Substitutions at the interface between a nanobody and a Telmatospirillum anti-anti-sigma factor

The starting design was a nanobody (VHH) that lay with its CDR2 along a strand of the target, an anti-anti-sigma factor from Telmatospirillum, and against a neighbouring helix.

Target sequence: MDQSDDTCVTLVLDDARTVATADETLLLLREALHQDLPVTIDCTALTASDLSFIQLLLAGQRAFSAAGRDLAVRATEGGPLEAALKAGGFLGSSDICDFITFTA

Starting nanobody: QVQLVESGGGLVQAGDSLRLACAASGITLSDYNMGWFRQAPGKEREYIARISRDGYLLYYADSVKGRYTISRDNAKNTAYLQMNSLKPEDTANYYCAADRDDIFSGNEEAVDYWGQGTQVTVSS

In silico complex, binder last:
Amino acid sequence: MDQSDDTCVTLVLDDARTVATADETLLLLREALHQDLPVTIDCTALTASDLSFIQLLLAGQRAFSAAGRDLAVRATEGGPLEAALKAGGFLGSSDICDFITFTA
Amino acid sequence: QVQLVESGGGLVQAGDSLRLACAASGITLSDYNMGWFRQAPGKEREYIARISRDGYLLYYADSVKGRYTISRDNAKNTAYLQMNSLKPEDTANYYCAADRDDIFSGNEEAVDYWGQGTQVTVSS
């Protein structure tokens, strides 16, 4: 794996990422997978989230893992993604919390 | 006739900020991935920032990550590079580039159009 600091692509997911936008979010995740590099998903500008977005992140993690590639997620502490995870009972689950970093 | 015209360069002191603009004519920027290169004296050209045509995929070279922000305003047919916390080693000619391909690569041969460049000089 190339460890030069220039090998990571950022996918910025802003706006509402809910069931209403799930088709677009899926296409963006597929495009990121085709970059053939580690990907960080930046959710710090997210305005809304729900279970559909959580399911897409889980599916993305499985797809990246199957391809031998790293996927990481950045989210705002107290933001929409954390709220959706809490409401769905995912906080404390290693399956999803291991690849999401919450920042203030 | 296609033109990419950079503006916003100049002489600044270490720690200052600058905002570069790349105004396009003859093409519709929403069809293009946009990037910024820089070339310091005696150095090879470095691909320092890229943004996809829809704006969702971003790349930064480690030398500028956390200090530079690429953006685009398709309504104004313009791309931007916000440069913060400038250092003397950031001194270079800065070029914008337009690329219609779907692949983010560091390959200069994939670039369809180049700007003429704008000089940024950072003094200590």
């Amino acid at each position: 794996m190339d460890q030069s600091d220039d090998t990571c692509v950022t996918l910025v997911l802003d706006d509402a990422r809910t069931v209403a936008t799930a088709d677009e979010t899926l296409l963006l995740l597929r495009e990121a997978l085709h970059q053939d590099l580690p990907v960080t998903i930046d959710c710090t500008a997210l305005t809304a989230s729900d279970l559909s977005f959580i399911q897409l992140l889980l599916a993305g993690q499985r797809a990246f893992s199957a391809a031998g590639r790293d996927l990481a997620v950045r989210a705002t502490e107290g933001g929409p993604l954390e709220a959706a995870l809490k409401a769905g009972g995912f906080l404390g689950s290693s399956d999803i919390c291991d690849f999401i970093t919450f920042t203030a | 006739q296609v033109q990419l015209v950079e503006s916003g360069g100049g002489l600044v002191q270490a720690g200052d900020s600058l905002r570069l603009a790349c105004a396009a004519s003859g093409i519709t920027l929403s069809d293009y991935n946009m990037g910024w290169f820089r070339q310091a004296p005696g150095k090879e050209r470095e691909y320092i920032a890229r943004i996809s045509r829809d704006g969702y995929l971003l790349y930064y070279a480690d030398s500028v990550k956390g200090r530079y922000t690429i953006s685009r305003d398709n309504a104004k047919n313009t791309a931007y590079l916000q440069m913060n916390s400038l250092k003397p080693e950031d001194t270079a000619n800065y070029y914008c580039a337009a690329d219609r391909d779907d692949i983010f690569s560091g390959n200069e041969e994939a670039v369809d159009y180049w700007g003429q460049g704008t000089q940024v000089t950072v003094s200590s």

Numbering is sequential along each chain, and residues belong to the nanobody unless labelled as the target's. Y56 and L58 formed backbone-to-backbone hydrogen bonds with target V12 and T10, respectively. Between them, L57 nestled among target V9, L11, E31, A32 and Q35. D54 lay near the like-charged target E31, and F104 of CDR3 rested on target Q35.

All structures and binding outcomes were computed, and none was measured. Each mutant was compared with the parent sequence, the best design up to that point.

1. Y56->F, L58->A and Y59->R altered CDR2, where Y56 contacted target L28, L58 contacted target V12, and Y59 grazed target T7 and C8. Predicted affinity decreased sharply, and no reliable pose emerged. Alanine may have left target V12 uncovered, although the three effects could not be separated.

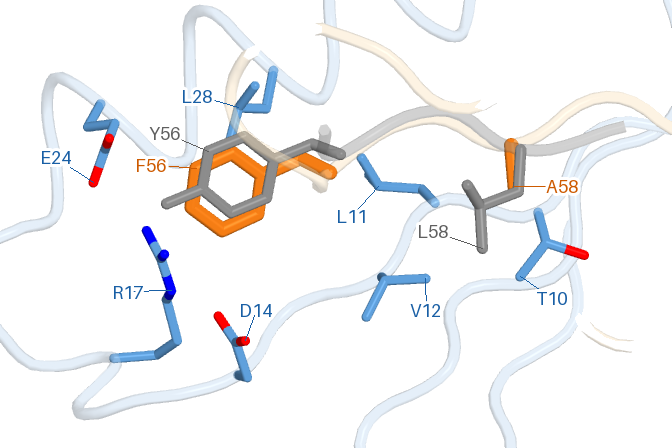
Y56->F and L58->A (old side chains gray, new ones orange) are shown with target residues (blue) including T10, V12 and L28. Throughout, dashed lines are the polar contacts of just the one model drawn; the discussion ignores those that don't recur across predictions.

2. L57->A and L58->W replaced the leucine lodged between the target's strand and helix and the one lying on target V12. The result was a large decrease in predicted affinity. The mutant could not be placed with confidence; a cavity at 57 or crowding at 58 could have been responsible.

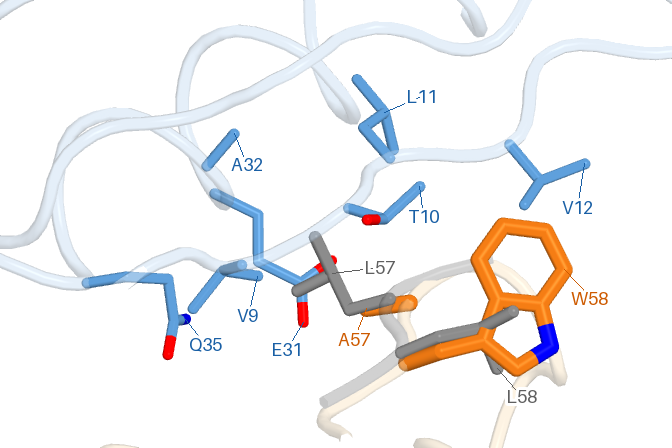
L57->A and L58->W are overlaid on the parent's pose near target L11, V12 and A32.

3. In CDR3, D102->E lengthened a residue that skimmed target Q35, and F104->G removed the ring resting there. Predicted affinity increased, and this mutant became the parent sequence. E102 brushed target H34 and Q35, G104 hardly reached target Q35, and Y59 gained packing against target L37. That hydrophobic contact may have helped, but neither substitution could be credited from this comparison alone.

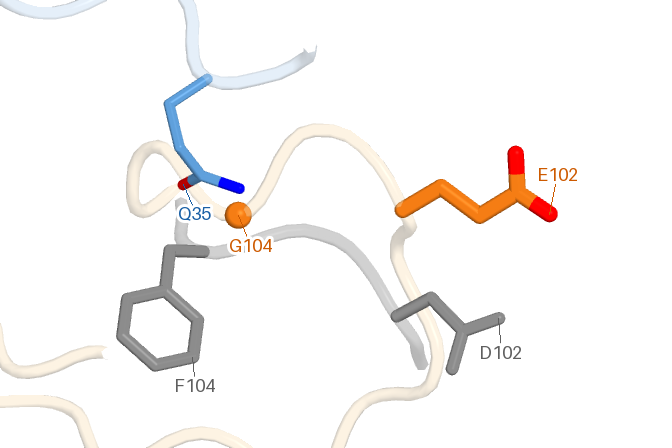
F104->G and D102->E are shown beside target Q35.

4. S52->Y, L58->M and S105->A changed the leucine on target V12 and two serines marginally touching target E31 and D36, respectively. Predicted affinity decreased. Y52 packed against and hydrogen-bonded to target Q35, M58 kept the leucine's contacts, A105 grazed target L37, and D54 met target L28. Y59 lost its packing on target L37, which perhaps helped to offset these gains.

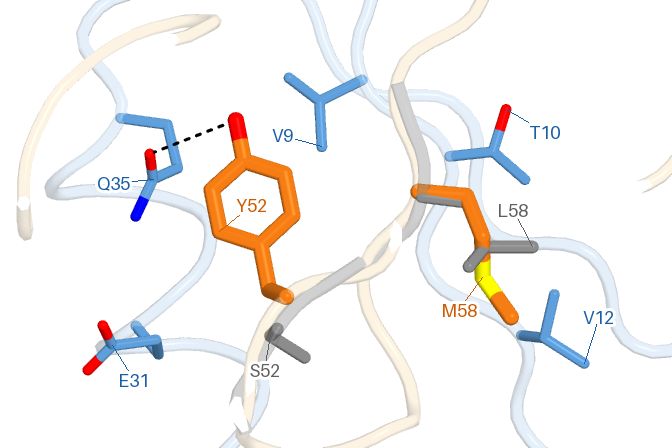
L58->M and S52->Y appear with target T10, V12, E31 and Q35.

5. G104->F restored phenylalanine where glycine scarcely touched target Q35. An increase in predicted affinity made this the parent sequence. F104 formed a backbone hydrogen bond to target Q35 and took over from Y59 against target L37, probably burying nonpolar surface. Since only D102->E now distinguished the design from the start, that substitution was favorable on its own.

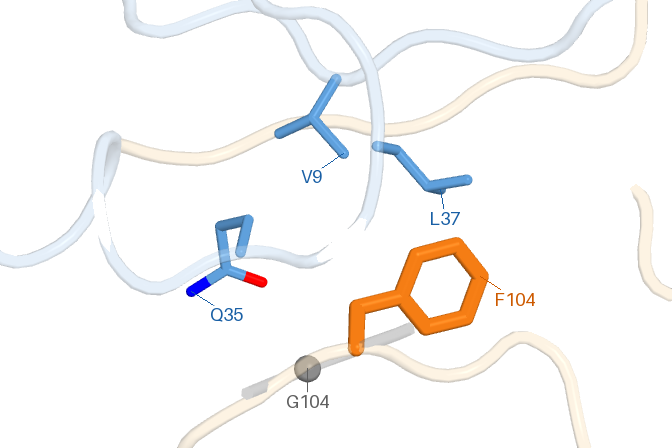
G104->F is shown with target V9, Q35 and L37.

6. R100->G, I103->F and N107->S involved one residue packed against target Q35, I103, and two without persistent target contacts. Predicted affinity was essentially unchanged, and the parent sequence was kept. F103 lay on target H34, while Y56 reached target L13 and hydrogen-bonded to target D15. These gains may have been balanced as L57 left target A32 and Q35 and E102 lost its backbone hydrogen bond to target Q35.

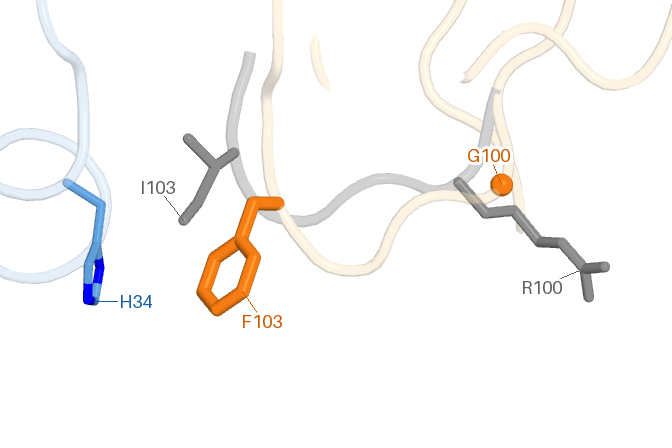
I103->F and R100->G are shown with target H34, the parent overlaid on the mutant's pose.

7. I103->F and N107->S were repeated with R100 retained, again replacing the isoleucine on target Q35 and an asparagine with no lasting contact. Predicted affinity decreased steeply. F103 only skimmed target H34 and Q35, and E102 lost its hydrogen bond, although F104 gained packing on target V9 and Q35. The contrast with mutant 6 isolated R100->G, whose flexibility may have helped the loop accommodate these substitutions.

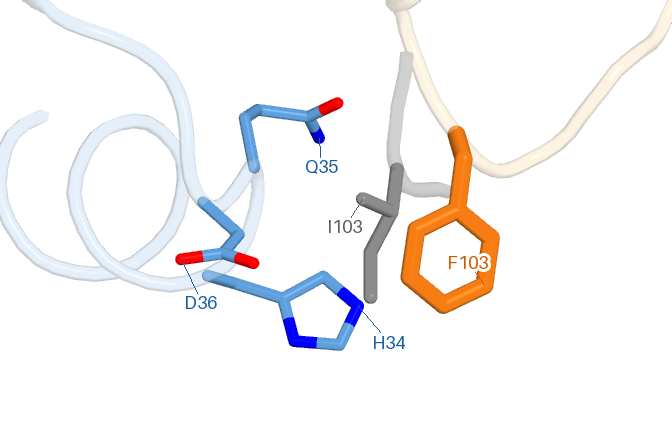
I103->F is drawn beside target H34, Q35 and D36.

8. D54->G, L57->Q and I103->L affected the acid near target E31, the leucine among target L11, E31, A32 and Q35, and the isoleucine on target Q35. A large decrease in predicted affinity followed, with no dependable pose. Burying a polar amide at the largely nonpolar site of L57 was one plausible cause.

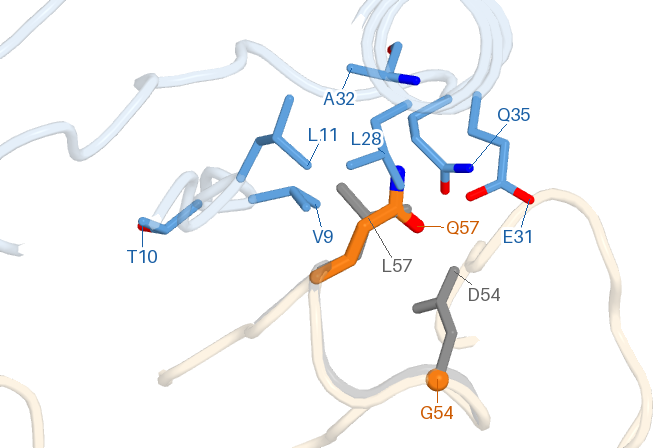
L57->Q and D54->G are overlaid on the parent's pose near target L11, E31 and A32.

9. D101->L and A110->D, at positions without steady target contacts, accompanied I103->F at the position against target Q35. Predicted affinity increased, and all three entered the parent sequence. F103 packed against target Q35 and F104 gained target V9, while L101 and D110 stayed unengaged. Because I103->F had brought no gain in earlier combinations, the benefit probably depended on the surrounding loop.

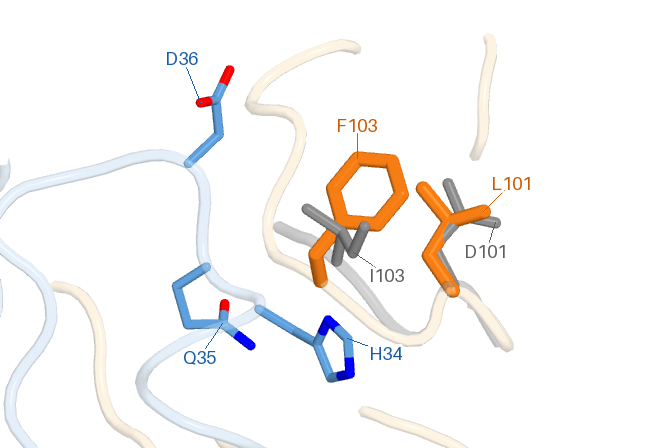
I103->F and D101->L are shown with target H34, Q35 and D36.

10. D54->S, Y59->D and F103->N replaced the acid near target E31 and the rings on target T7 and Q35. Predicted affinity decreased greatly. All three new residues made only glancing contacts, suggesting that lost aromatic packing outweighed any relief of charge repulsion.

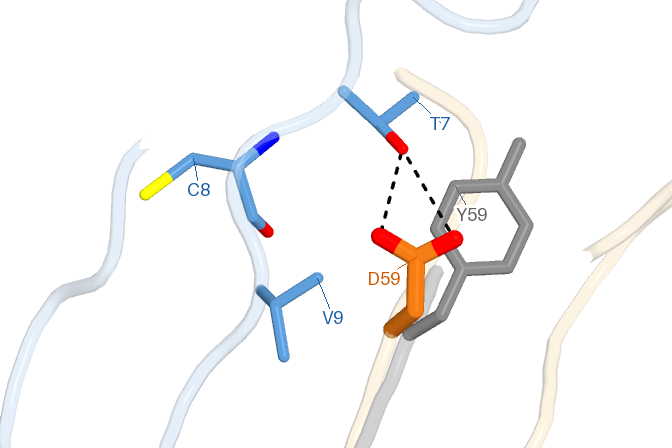
Y59->D appears beside target T7, C8 and V9.

11. Y56->R and F103->I exchanged the rings resting on target L28 and Q35. This pair produced a large decrease in predicted affinity. R56 kept the tyrosine's contacts and formed salt bridges with target D14 and D15, but approached the positive target R17. The pose shifted, I103 barely reached target Q35, L57 left target A32 and Q35, and E102 lost its hydrogen bond. The salt bridges apparently could not compensate for a looser fit at the helix end.

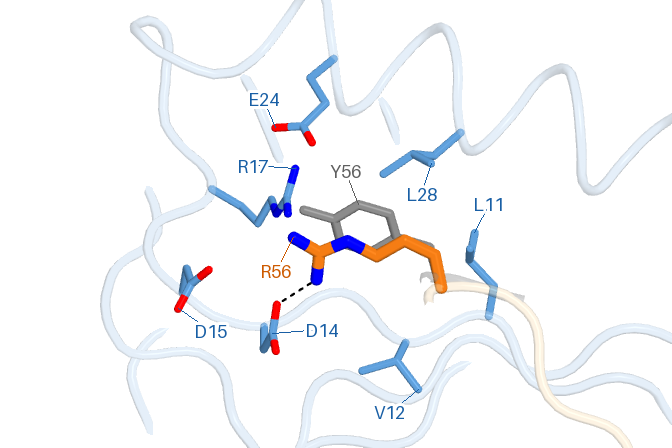
Y56->R is shown with target V12, D14, D15, R17 and L28.

12. D54->E, F103->L and F104->Y were conservative substitutions of residues near target E31, on target Q35, and against target T7, V9 and L37, respectively. Predicted affinity decreased sharply. E54 had no stable contact, and L103 lay against target H34 and Q35. Y104 kept the backbone hydrogen bond and target L37 but lost target T7 and V9, possibly because its hydroxyl suited that patch poorly.

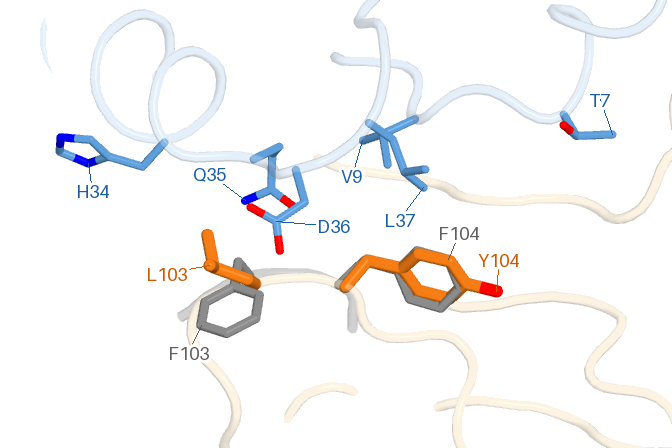
F104->Y and F103->L are drawn with target T7, V9, H34, Q35 and L37.

13. L58->N, Y59->S and E102->A changed residues that covered target V12, leaned on target T7 and hydrogen-bonded to target Q35. There was a steep decrease in predicted affinity. N58 preserved the strand pairing but packed against target T10 instead of V12, and S59 hydrogen-bonded to the backbone of target C8. A102 disengaged, F103 gained target H34, and F104 lost target V9. The new contacts seemingly failed to replace the hydrophobic ones.

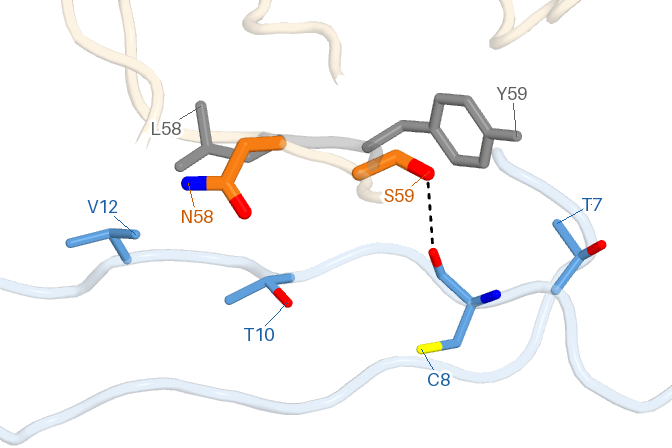
L58->N and Y59->S appear with target T7, C8, T10 and V12.

14. Y56->W enlarged the ring on target L28, and E102->T altered the residue hydrogen-bonded to target Q35. Predicted affinity decreased greatly. With no trustworthy pose, contacts could not explain the result.

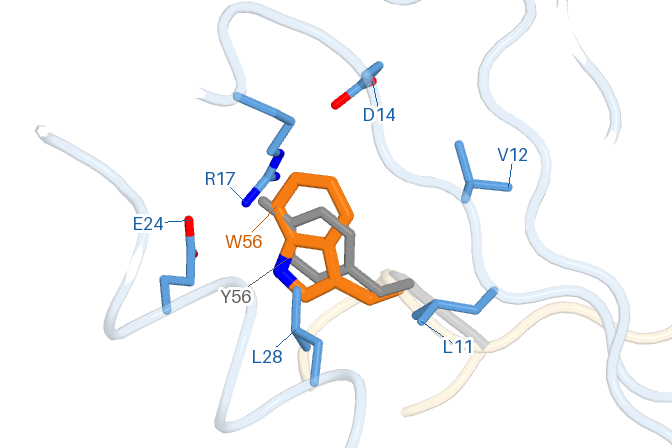
Y56->W is shown near target V12, R17, E24 and L28.

15. L57->N, L58->K and Y59->T replaced consecutive residues that met the target's strand and helix, target V12 and target T7, respectively. The decrease in predicted affinity was large, and the pose was uncertain. These polar side chains probably matched the nonpolar surface poorly.

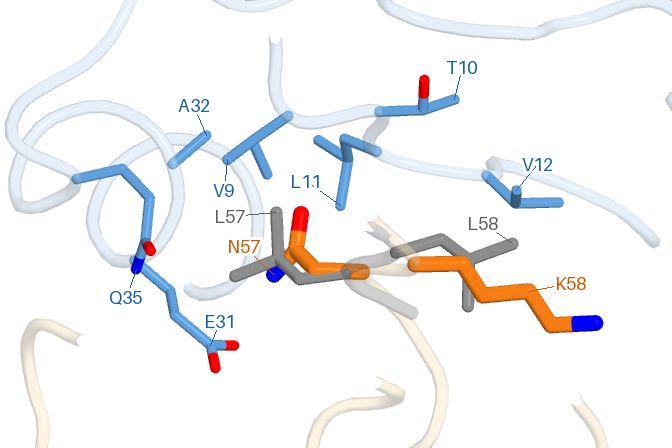
L57->N and L58->K are overlaid on the parent's pose near target L11, V12 and A32.

16. Y59->Q alone removed the ring lying against target T7. Predicted affinity decreased. Q59 merely brushed target C8, V9 and L37, suggesting that the flexible amide could not reproduce the tyrosine's packing.

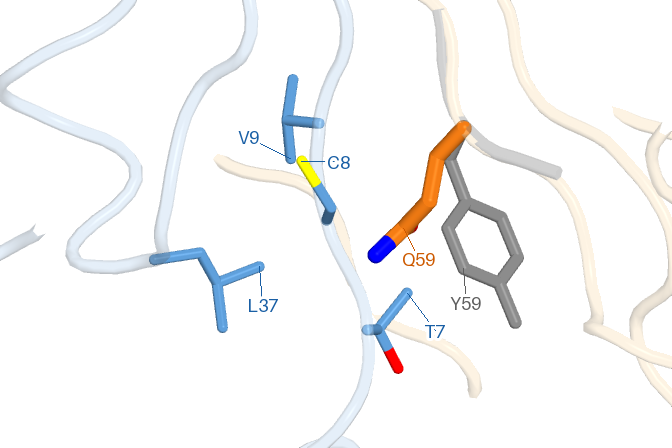
Y59->Q is drawn with target T7, C8, V9 and L37.

The best design overall was mutant 9, which carried D101->L, D102->E, I103->F and A110->D. Its interface was modelled with confidence, and its predicted affinity was far above that of the start.

Final nanobody: QVQLVESGGGLVQAGDSLRLACAASGITLSDYNMGWFRQAPGKEREYIARISRDGYLLYYADSVKGRYTISRDNAKNTAYLQMNSLKPEDTANYYCAADRLEFFSGNEEDVDYWGQGTQVTVSS

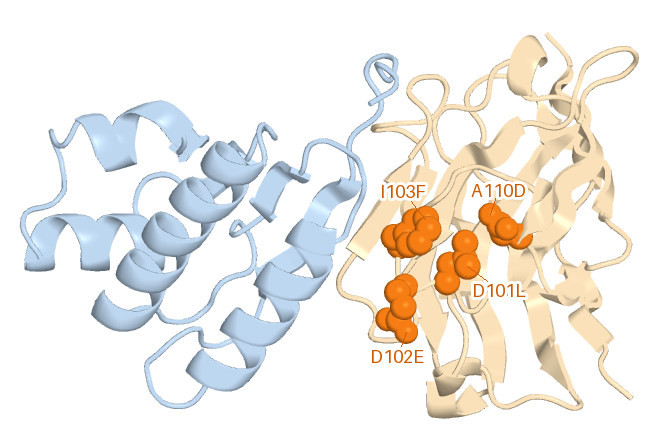
The whole final complex is shown with the target pale blue, the nanobody pale orange, and side chains differing from the start as orange spheres.

The predictions favored a binder whose CDR2 backbone paired with target T10 and V12, supported by hydrophobic side chains: tyrosine at 56 on target L28, leucine at 57 between strand and helix, leucine at 58 on target V12, and tyrosine at 59 on target T7. In CDR3 they favored glutamate at 102 beside target Q35, phenylalanine at 104 against target T7, V9 and L37, and, in the company of L101 and D110, phenylalanine at 103 on target Q35. Of these preferences, only those at 59, 102 and 104 were isolated by single differences. The predictions disfavored mutants that shrank the CDR2 leucines or made them polar, put tryptophan at 56 or 58, or gained hydrogen bonds and salt bridges at the expense of packing.